Redesigning a minibinder against an RsbRD N-terminal domain

The surface covered by the starting binder was largely helical, with tyrosines and glutamates beside a small hydrophobic patch and loops at the edges. It belonged to a bacterial RsbT co-antagonist protein RsbRD N-terminal domain-containing protein. All structures and binding outcomes here were computed, and none was checked by experiment.

Target sequence: MLSSKLIQLVEDHWEQITRRVIGEIRRDPELAHLGQLPDSELIEWSGNIIRNLDLWLVSGRTKEIGDTYESLGRRRYQEDIPLRELVRGTQTLKAVMVDFVRSQGLHQTAVDIYAEEELDYLVGRFFDIVLYHGVKGYEEELRKESAQPGVAGAQTAGS

Starting binder, 93 residues: GDDEEKEEALEALLDEMDDVIETKLEEFDAAEVEDRPAVIEEMLAELRSIRRRYKALGFEDPDDIEEFDQFDDLIRHKIAFLEEFLQRLLAAQ

Backbone model:
């Protein structure tokens, strides 16, 4: 892939990009709940995506991506993070990463321009899958809680 | 077997696609401004040929559907991007 050099550049700068993601989340009043999560959790989330970008974009492991980000969606529900913040937080991570790529500004050749466009496409496709599965996992937890009210163990019969 | 031969053919098409794009974009950069649209037209013709040959491989196994959709989506996206780029080149003079 012509974007392989850009992918490596993003992975090499994952800590810088993650610090910016966390900063953006904590400054955004629409992300008040997500922004209260510990640094260690936000770093783990952002770093797992960015440090392994080549794996996520190139391997074609749609089932592994699905399982991972459904699990994350379930976790966000359990943490009382509103669904809209799961979506907006994911969009923030994507935007910061794309902005980093554009700030590296190596548009000197048609190959460079094409490589950036290819990366934009692959990243867009990946984050669409991440969002779909995150919402799916979140909705599944919401449905389970609606069927089994959590406080009282409202069902006395086993099931 | 047939499946191994199809997979090798797919990998060869992916390699050919990357080579075509890289080579043609280098030709584009080296070309005079007036000749650049023709380089993109040649690139489009080669990519459309690659897409036709990919489709002729006949990936009909349900387990292959996701991989087939991903390659076809990718090459369709590349063709669409280059078609728009060509239009901008022709309009810009």
């Amino acid at each position: 892939m012509l974007s392989s050099k850009l992918i490596q550049l993003v992975e090499d700068h994952w800590e810088q990009i993650t610090r910016r993601v966390i900063g953006e989340i904590r400054r955004d009043p629409e992300l008040a709940h997500l922004g209260q999560l510990p640094d260690s959790e936000l770093i783990e989330w952002s770093g797992n995506i960015i440090r392994n970008l080549d794996l996520w974009l190139v391997s074609g492991r749609t089932k592994e991506i699905g399982d991972t980000y459904e699990s994350l969606g379930r976790r966000r529900y359990q943490e009382d993070i509103p669904l809209r913040e799961l979506v907006r937080g994911t969009q923030t991570l994507k935007a910061v990463m794309v902005d980093f790529v554009r700030s590296q500004g190596l548009h000197q050749t048609a190959v460079d321009i094409y490589a950036e466009e290819e990366l934009d496409y692959l990243v867009g496709r990946f984050f669409d899958i991440v969002l779909y599965h995150g919402v799916k996992g979140y909705e599944e937890e919401l449905r389970k809680e609606s069927a089994q009210p959590g406080v009282a163990g409202a069902q006395t019969a086993g099931s | 077997g047939d499946d191994e031969e199809k997979e090798e053919a797919l990998e060869a098409l992916l390699d050919e696609m990357d080579d075509v794009i890289e080579t043609k974009l280098e030709e584009f950069d080296a070309a005079e401004v007036e000749d650049r649209p023709a380089v993109i037209e040649e690139m489009l013709a080669e990519l459309r040929s690659i897409r036709r040959r990919y489709k002729a491989l006949g990936f009909e196994d349900p387990d292959d559907i996701e991989e087939f959709d991903q390659f076809d989506d990718l090459i369709r996206h590349k063709i669409a991007f280059l078609e728009e780029f060509l239009q901008r080149l022709l309009a810009a003079q």

The binder's first helix lay against the target's Leu2, Thr109, Ala110, Val111 and Tyr114, while its third ran along Tyr114, Glu117, Glu118 and Tyr121 and reached Thr62. Each variant was built on the baseline, the best design up to that point, and compared with it. All mutations were in the binder.

The L74V and F81H variant was predicted to lose strength against the baseline. In the third helix, Leu74 had rested on the target's Tyr121, and Phe81 on Tyr114 and Glu117. A shorter side chain and a more polar ring may have covered these less well, but the variant could not be placed reliably.

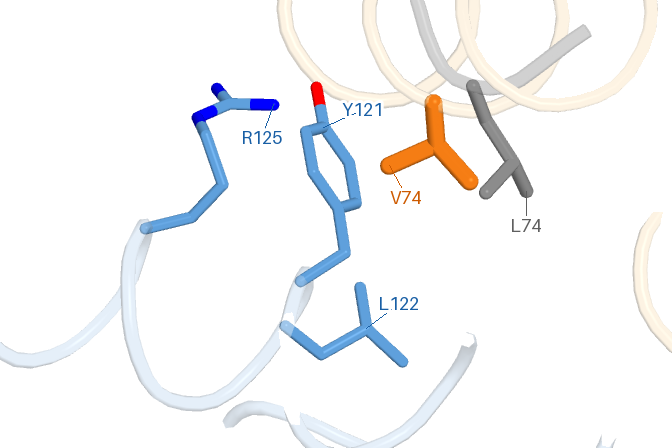
L74V near the target's Tyr121, Leu122 and Arg125, with the old side chain gray, the new one orange and target residues blue. These views use one predicted model apiece and draw its polar contacts as dashes; the description keeps to bonds found in a majority of the models.

Next, I21F and F28L were made in the first helix, and predicted binding declined. Ile21 had touched the target's Leu2 and Tyr114, and Phe28 its Ala110. Both positions stayed hydrophobic, so shape may have mattered, though no dependable pose emerged to show how.

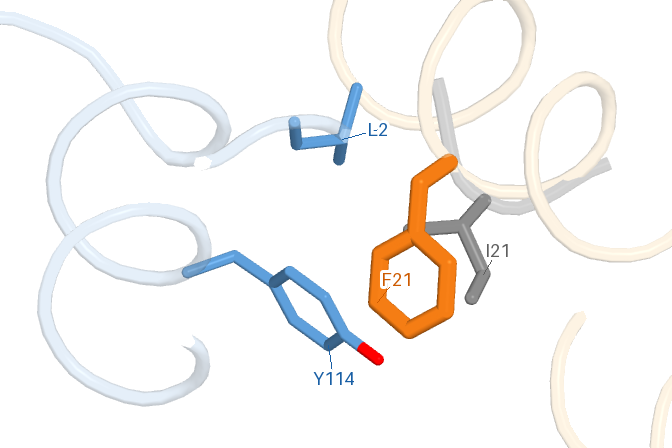
I21F laid onto the earlier pose, with the target's Leu2 and Tyr114.

With H77Q alone, the binder underperformed the baseline in the prediction. His77 had hydrogen-bonded to the target's Glu117 and lain against both it and Tyr121. The new pose was uncertain, but since glutamine can also donate hydrogen bonds, the missing ring was a plausible cause.

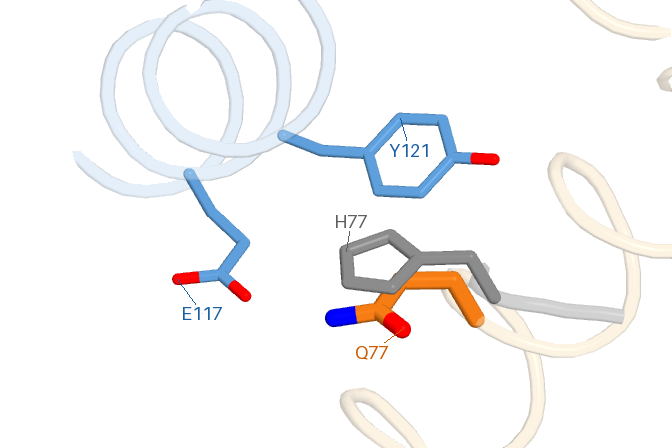
H77Q beside the target's Glu117 and Tyr121.

For the Q70H and H77Q variant, modelled binding deteriorated. Gln70, in the third helix, had hydrogen-bonded to the target's Thr62. With no trustworthy pose, and H77Q already unfavorable alone, little could be learned about histidine at 70.

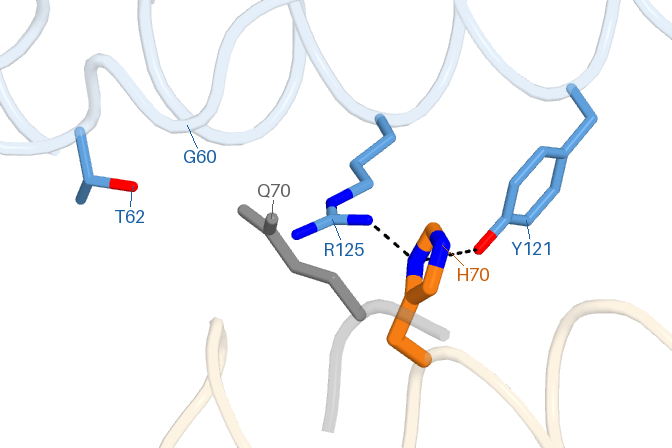
Q70H with the target's Gly60, Thr62, Tyr121 and Arg125.

With D29Y and F81N, expected binding went down sharply. Asp29, in the first helix, had touched the target's Thr109 and Ala110 and hydrogen-bonded to the Ala110 backbone. A bulky ring there, or losing Phe81's cover of the target's Tyr114, could have been responsible; the model settled on no clear arrangement.

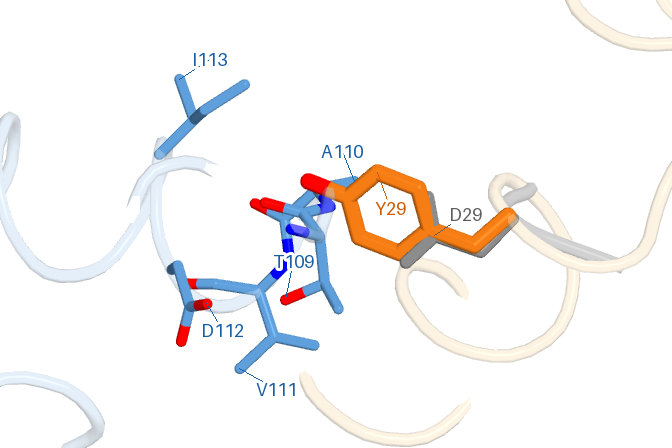
D29Y laid onto the earlier pose, with target residues Thr109 through Ile113.

The L89A variant gained predicted strength and became the baseline. Neither side chain at this position, late in the third helix, held a steady target contact. Elsewhere, the binder's Leu82 met the target's Tyr114, Phe85 met Ala110, and Asp29 bonded to the Val111 backbone. The effect seemed indirect, perhaps a resettling of the helices.

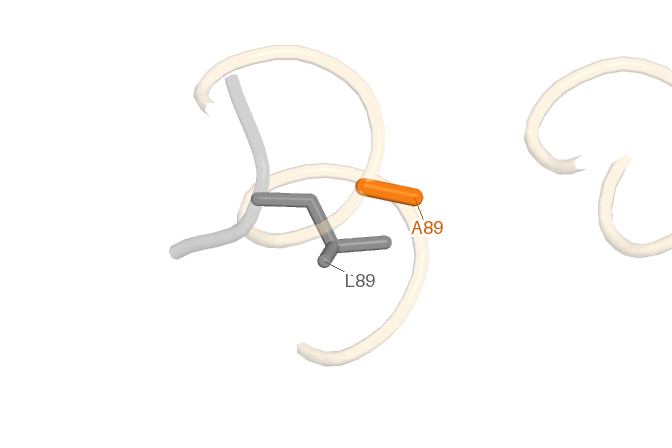
L89A, with no target residue close enough to be drawn.

The next changes were R36K and H77Q, and the computed result was a decline. The binder took a different pose. Lys36, in the second helix, touched the target's Gln108 and bonded to its backbone, where arginine had made no lasting contact. Gln77, however, kept neither of histidine's contacts with the target's Glu117 and Tyr121.

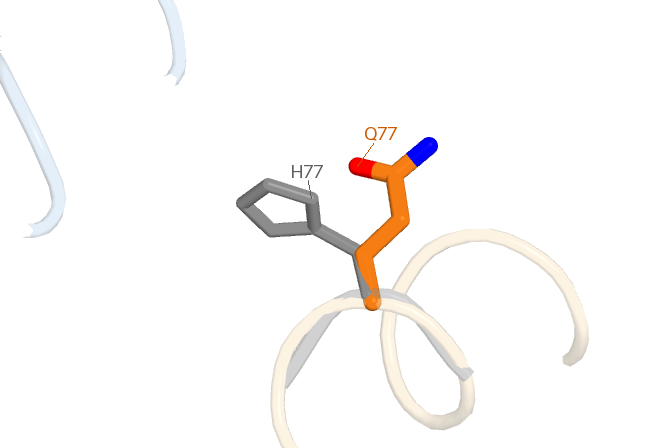
H77Q with the old binder laid onto the new pose and no target residue near enough to draw.

The substitution F85Y was predicted to underperform the baseline. Tyrosine kept the contact with the target's Ala110 and added Ile113, but the binder's Leu82 left Tyr114. The extra hydroxyl may have fitted poorly against this nonpolar patch.

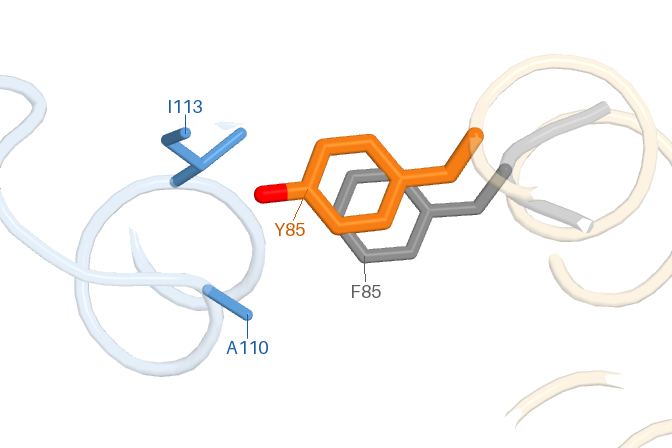
F85Y beside the target's Ala110 and Ile113.

For the D73P variant, predicted binding persisted about unchanged, and the baseline stayed. Asp73, in the third helix, had only grazed the target's Tyr121, whereas proline hydrogen-bonded to it through the backbone. The binder's Glu66 gained the target's His133 while Leu25 lost Val111, so gains and losses may have cancelled.

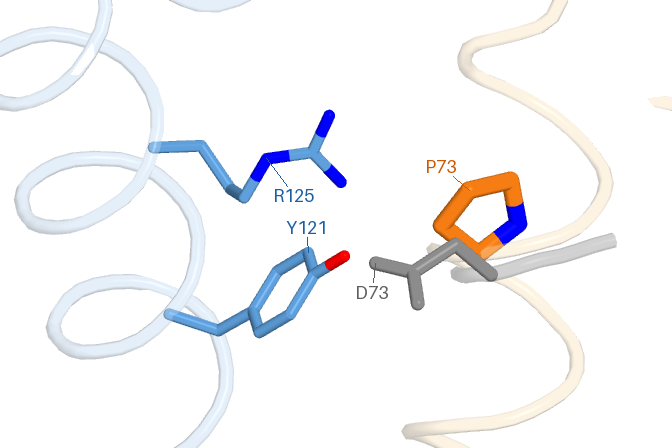
D73P near the target's Tyr121 and Arg125.

With Q70F and D73G, predicted binding went up greatly, and both were carried forward. Gln70 had by then been bonding to the target's Arg125; phenylalanine instead nestled against Trp56, Ser59, Gly60 and Leu122, plausibly burying hydrophobic surface. Gly73 made a backbone hydrogen bond to the target's Tyr121, and the binder's Glu66 gained one to Thr62. This variant alone could not divide the credit.

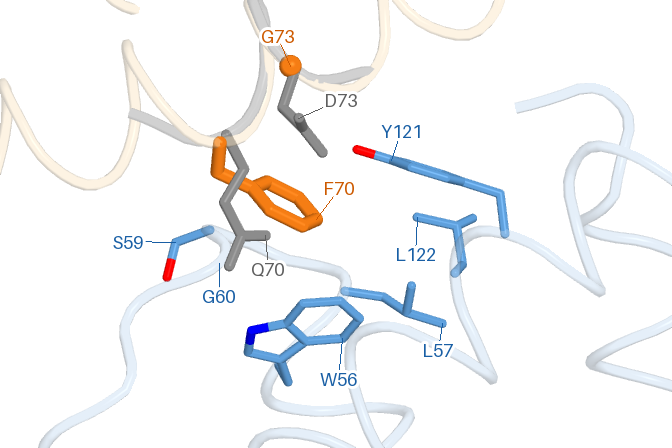
Q70F and D73G, with the old binder laid onto the new pose, among the target's Trp56, Leu57, Ser59, Gly60, Tyr121 and Leu122.

The H77V and F81Y variant lost computed strength against the new baseline. Val77 still touched the target's Tyr121 but could not hydrogen-bond to Glu117, while Tyr81 kept phenylalanine's partners. The hydrogen bonds from the binder's Glu66 to Thr62 and Gly73 to Tyr121 also vanished, suggesting a less snug third helix.

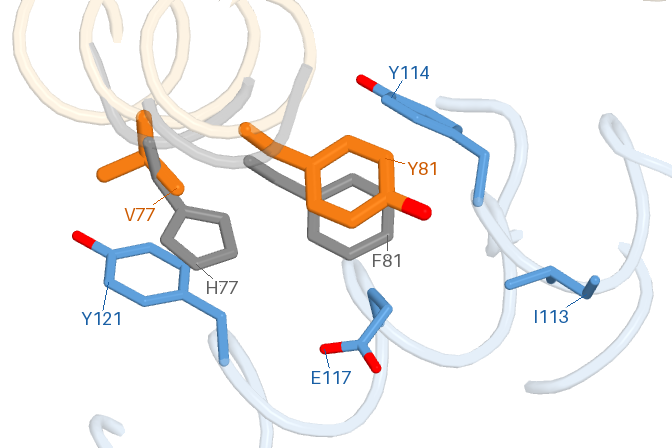
H77V and F81Y with the target's Ile113, Tyr114, Glu117 and Tyr121.

L25Y was then introduced, and predicted binding suffered a steep decline. Leu25, in the first helix, had fitted against the target's Ala110, Val111 and Tyr114. Tyrosine was probably too large for that space, although no reliable pose was available to confirm it.

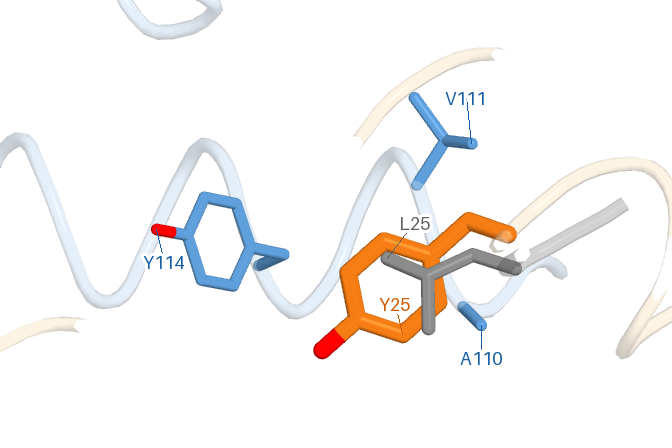
L25Y beside the target's Ala110, Val111 and Tyr114.

The pair F70Q and H77R fell far below the baseline in the prediction. Arg77 formed a salt bridge with the target's Glu117 and stayed on Tyr121, but Gln70 held none of phenylalanine's contacts. The binder's Ile21 and Leu25 also slipped off Leu2 and Ala110. The new charge pair apparently could not offset these losses.

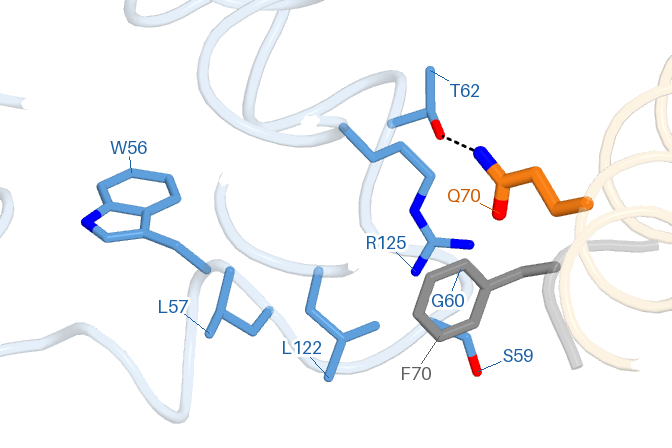
F70Q with the target's Trp56, Leu57, Ser59, Gly60, Thr62, Leu122 and Arg125.

For the E67S and F70I variant, expected binding deteriorated severely. Glu67, in the third helix, had touched the target's Ser59 and formed a salt bridge with Arg61, and serine did neither. Ile70 lay against the target's Arg125 instead of the Trp56 site, hinting that hydrophobicity without the right shape was insufficient.

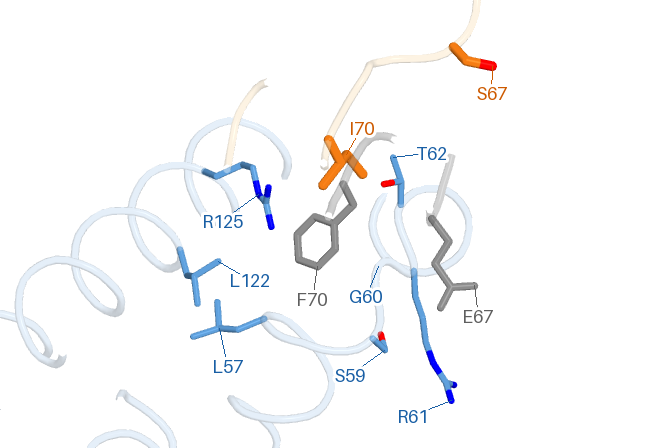
E67S and F70I near the target's Leu57, Ser59, Gly60, Arg61, Thr62, Leu122 and Arg125.

With E66V, modelled binding went down. Glu66, in the third helix, had leaned on the target's Arg61 and hydrogen-bonded to Thr62 at both side chain and backbone. Valine could not replace those bonds, and the binder's Phe70 lost Trp56, so the glutamate may have helped hold the ring in place.

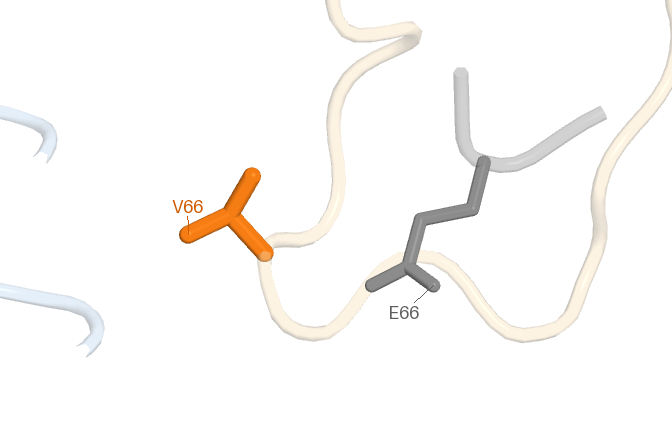
E66V with the old binder laid onto the new pose and no target residue within drawing range.

The F70S variant lost predicted strength against the baseline. Serine made no steady contact, the pose shifted, and the binder's first helix lost contacts with the target's Met1, Leu2 and Ala110. A new salt bridge from the binder's Asp69 to Arg125 did not compensate. This lone mutation showed that phenylalanine mattered in its own right.

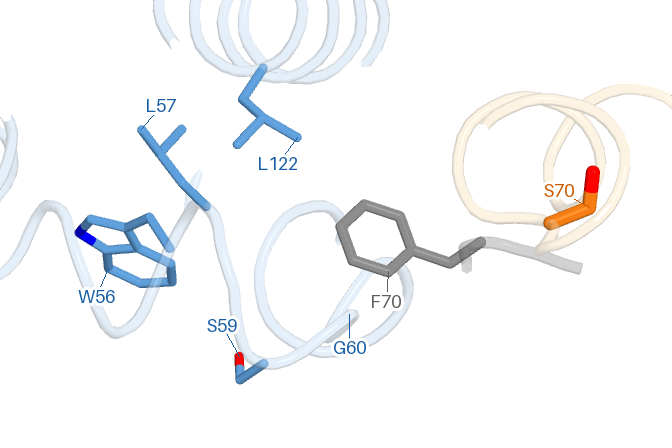
F70S beside the target's Trp56, Leu57, Ser59, Gly60 and Leu122.

E67T and H77F were made together, and the predicted outcome was an improvement, so both joined the baseline. Thr67 traded the salt bridge for hydrogen bonds to the target's Arg61 and Ser59 backbone. Phe77 gave up the hydrogen bond to the target's Glu117 but spread across Tyr114, Glu117, Glu118 and Tyr121. A broad ring may suit these tyrosines and the carbon stems of the glutamates, though neither mutation was tried alone.

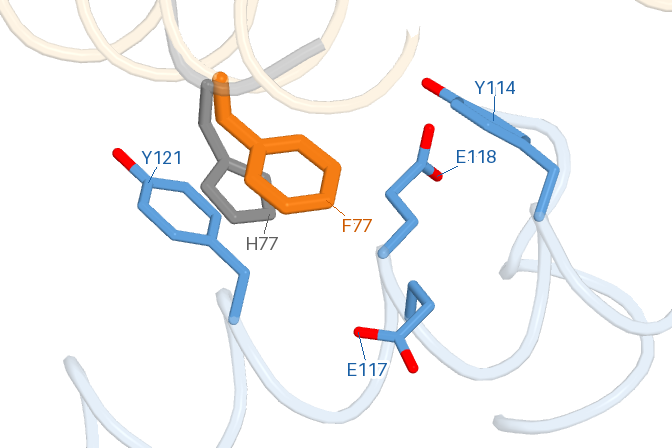
H77F among the target's Tyr114, Glu117, Glu118 and Tyr121.

The D18Y and L74E variant was predicted to underperform the baseline by a wide margin, and its pose shifted. In the first helix, Tyr18 still touched the target's Met1 but lost aspartate's bond to that backbone and its contact with Leu2. Leu74 had been surrounded by the target's Met1, Glu118, Tyr121 and Leu122. Glutamate abandoned that packing and, despite a salt bridge to Arg125, brought negative charge close to Glu118.

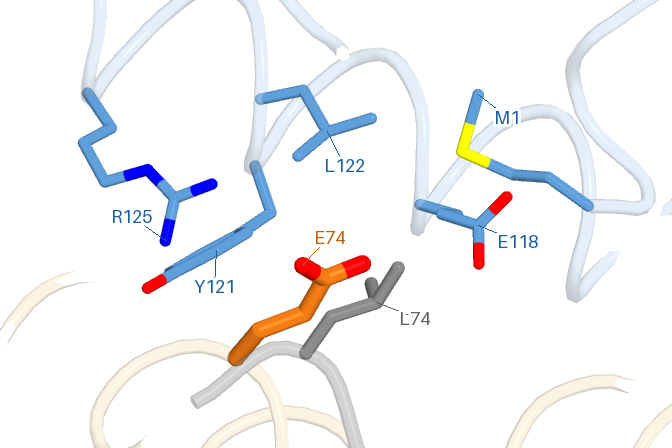
L74E with the target's Met1, Glu118, Tyr121, Leu122 and Arg125.

The best design overall carried E67T, Q70F, D73G, H77F and L89A. It was predicted to bind far better than the start, with a confidently modelled interface.

Final sequence: GDDEEKEEALEALLDEMDDVIETKLEEFDAAEVEDRPAVIEEMLAELRSIRRRYKALGFEDPDDIETFDFFDGLIRFKIAFLEEFLQRALAAQ

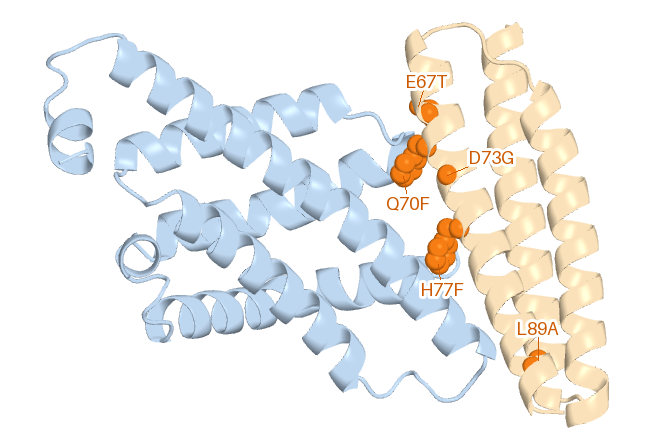
The final complex, with the target pale blue, the binder pale orange and side chains that differ from the start as orange spheres.

For this target, the predictions favored a hydrophobic stripe along the binder's third helix: Phe70 against the target's Trp56 and Leu122, Leu74 against Tyr121 and Leu122, and Phe77 and Phe81 over Tyr114 and Glu117. In the first helix, they favored leucine at 25, on the target's Ala110 and Val111, with Ile21 and Phe28 alongside. Evidence for 21, 28, 74 and 81 came only from paired mutations.

The preferred design's polar side chains included Glu66 and Thr67, bonding to the target's Ser59 to Thr62 stretch, Asp29 at the Ala110 backbone, and Lys78 at Tyr114 and Glu118. It had glycine at 73 and alanine at 89, away from the interface. The predictions argued against tyrosine at 25 or 85, glutamine at 77, valine at 66 and removing the ring at 70, and against giving up hydrophobic packing for a new salt bridge.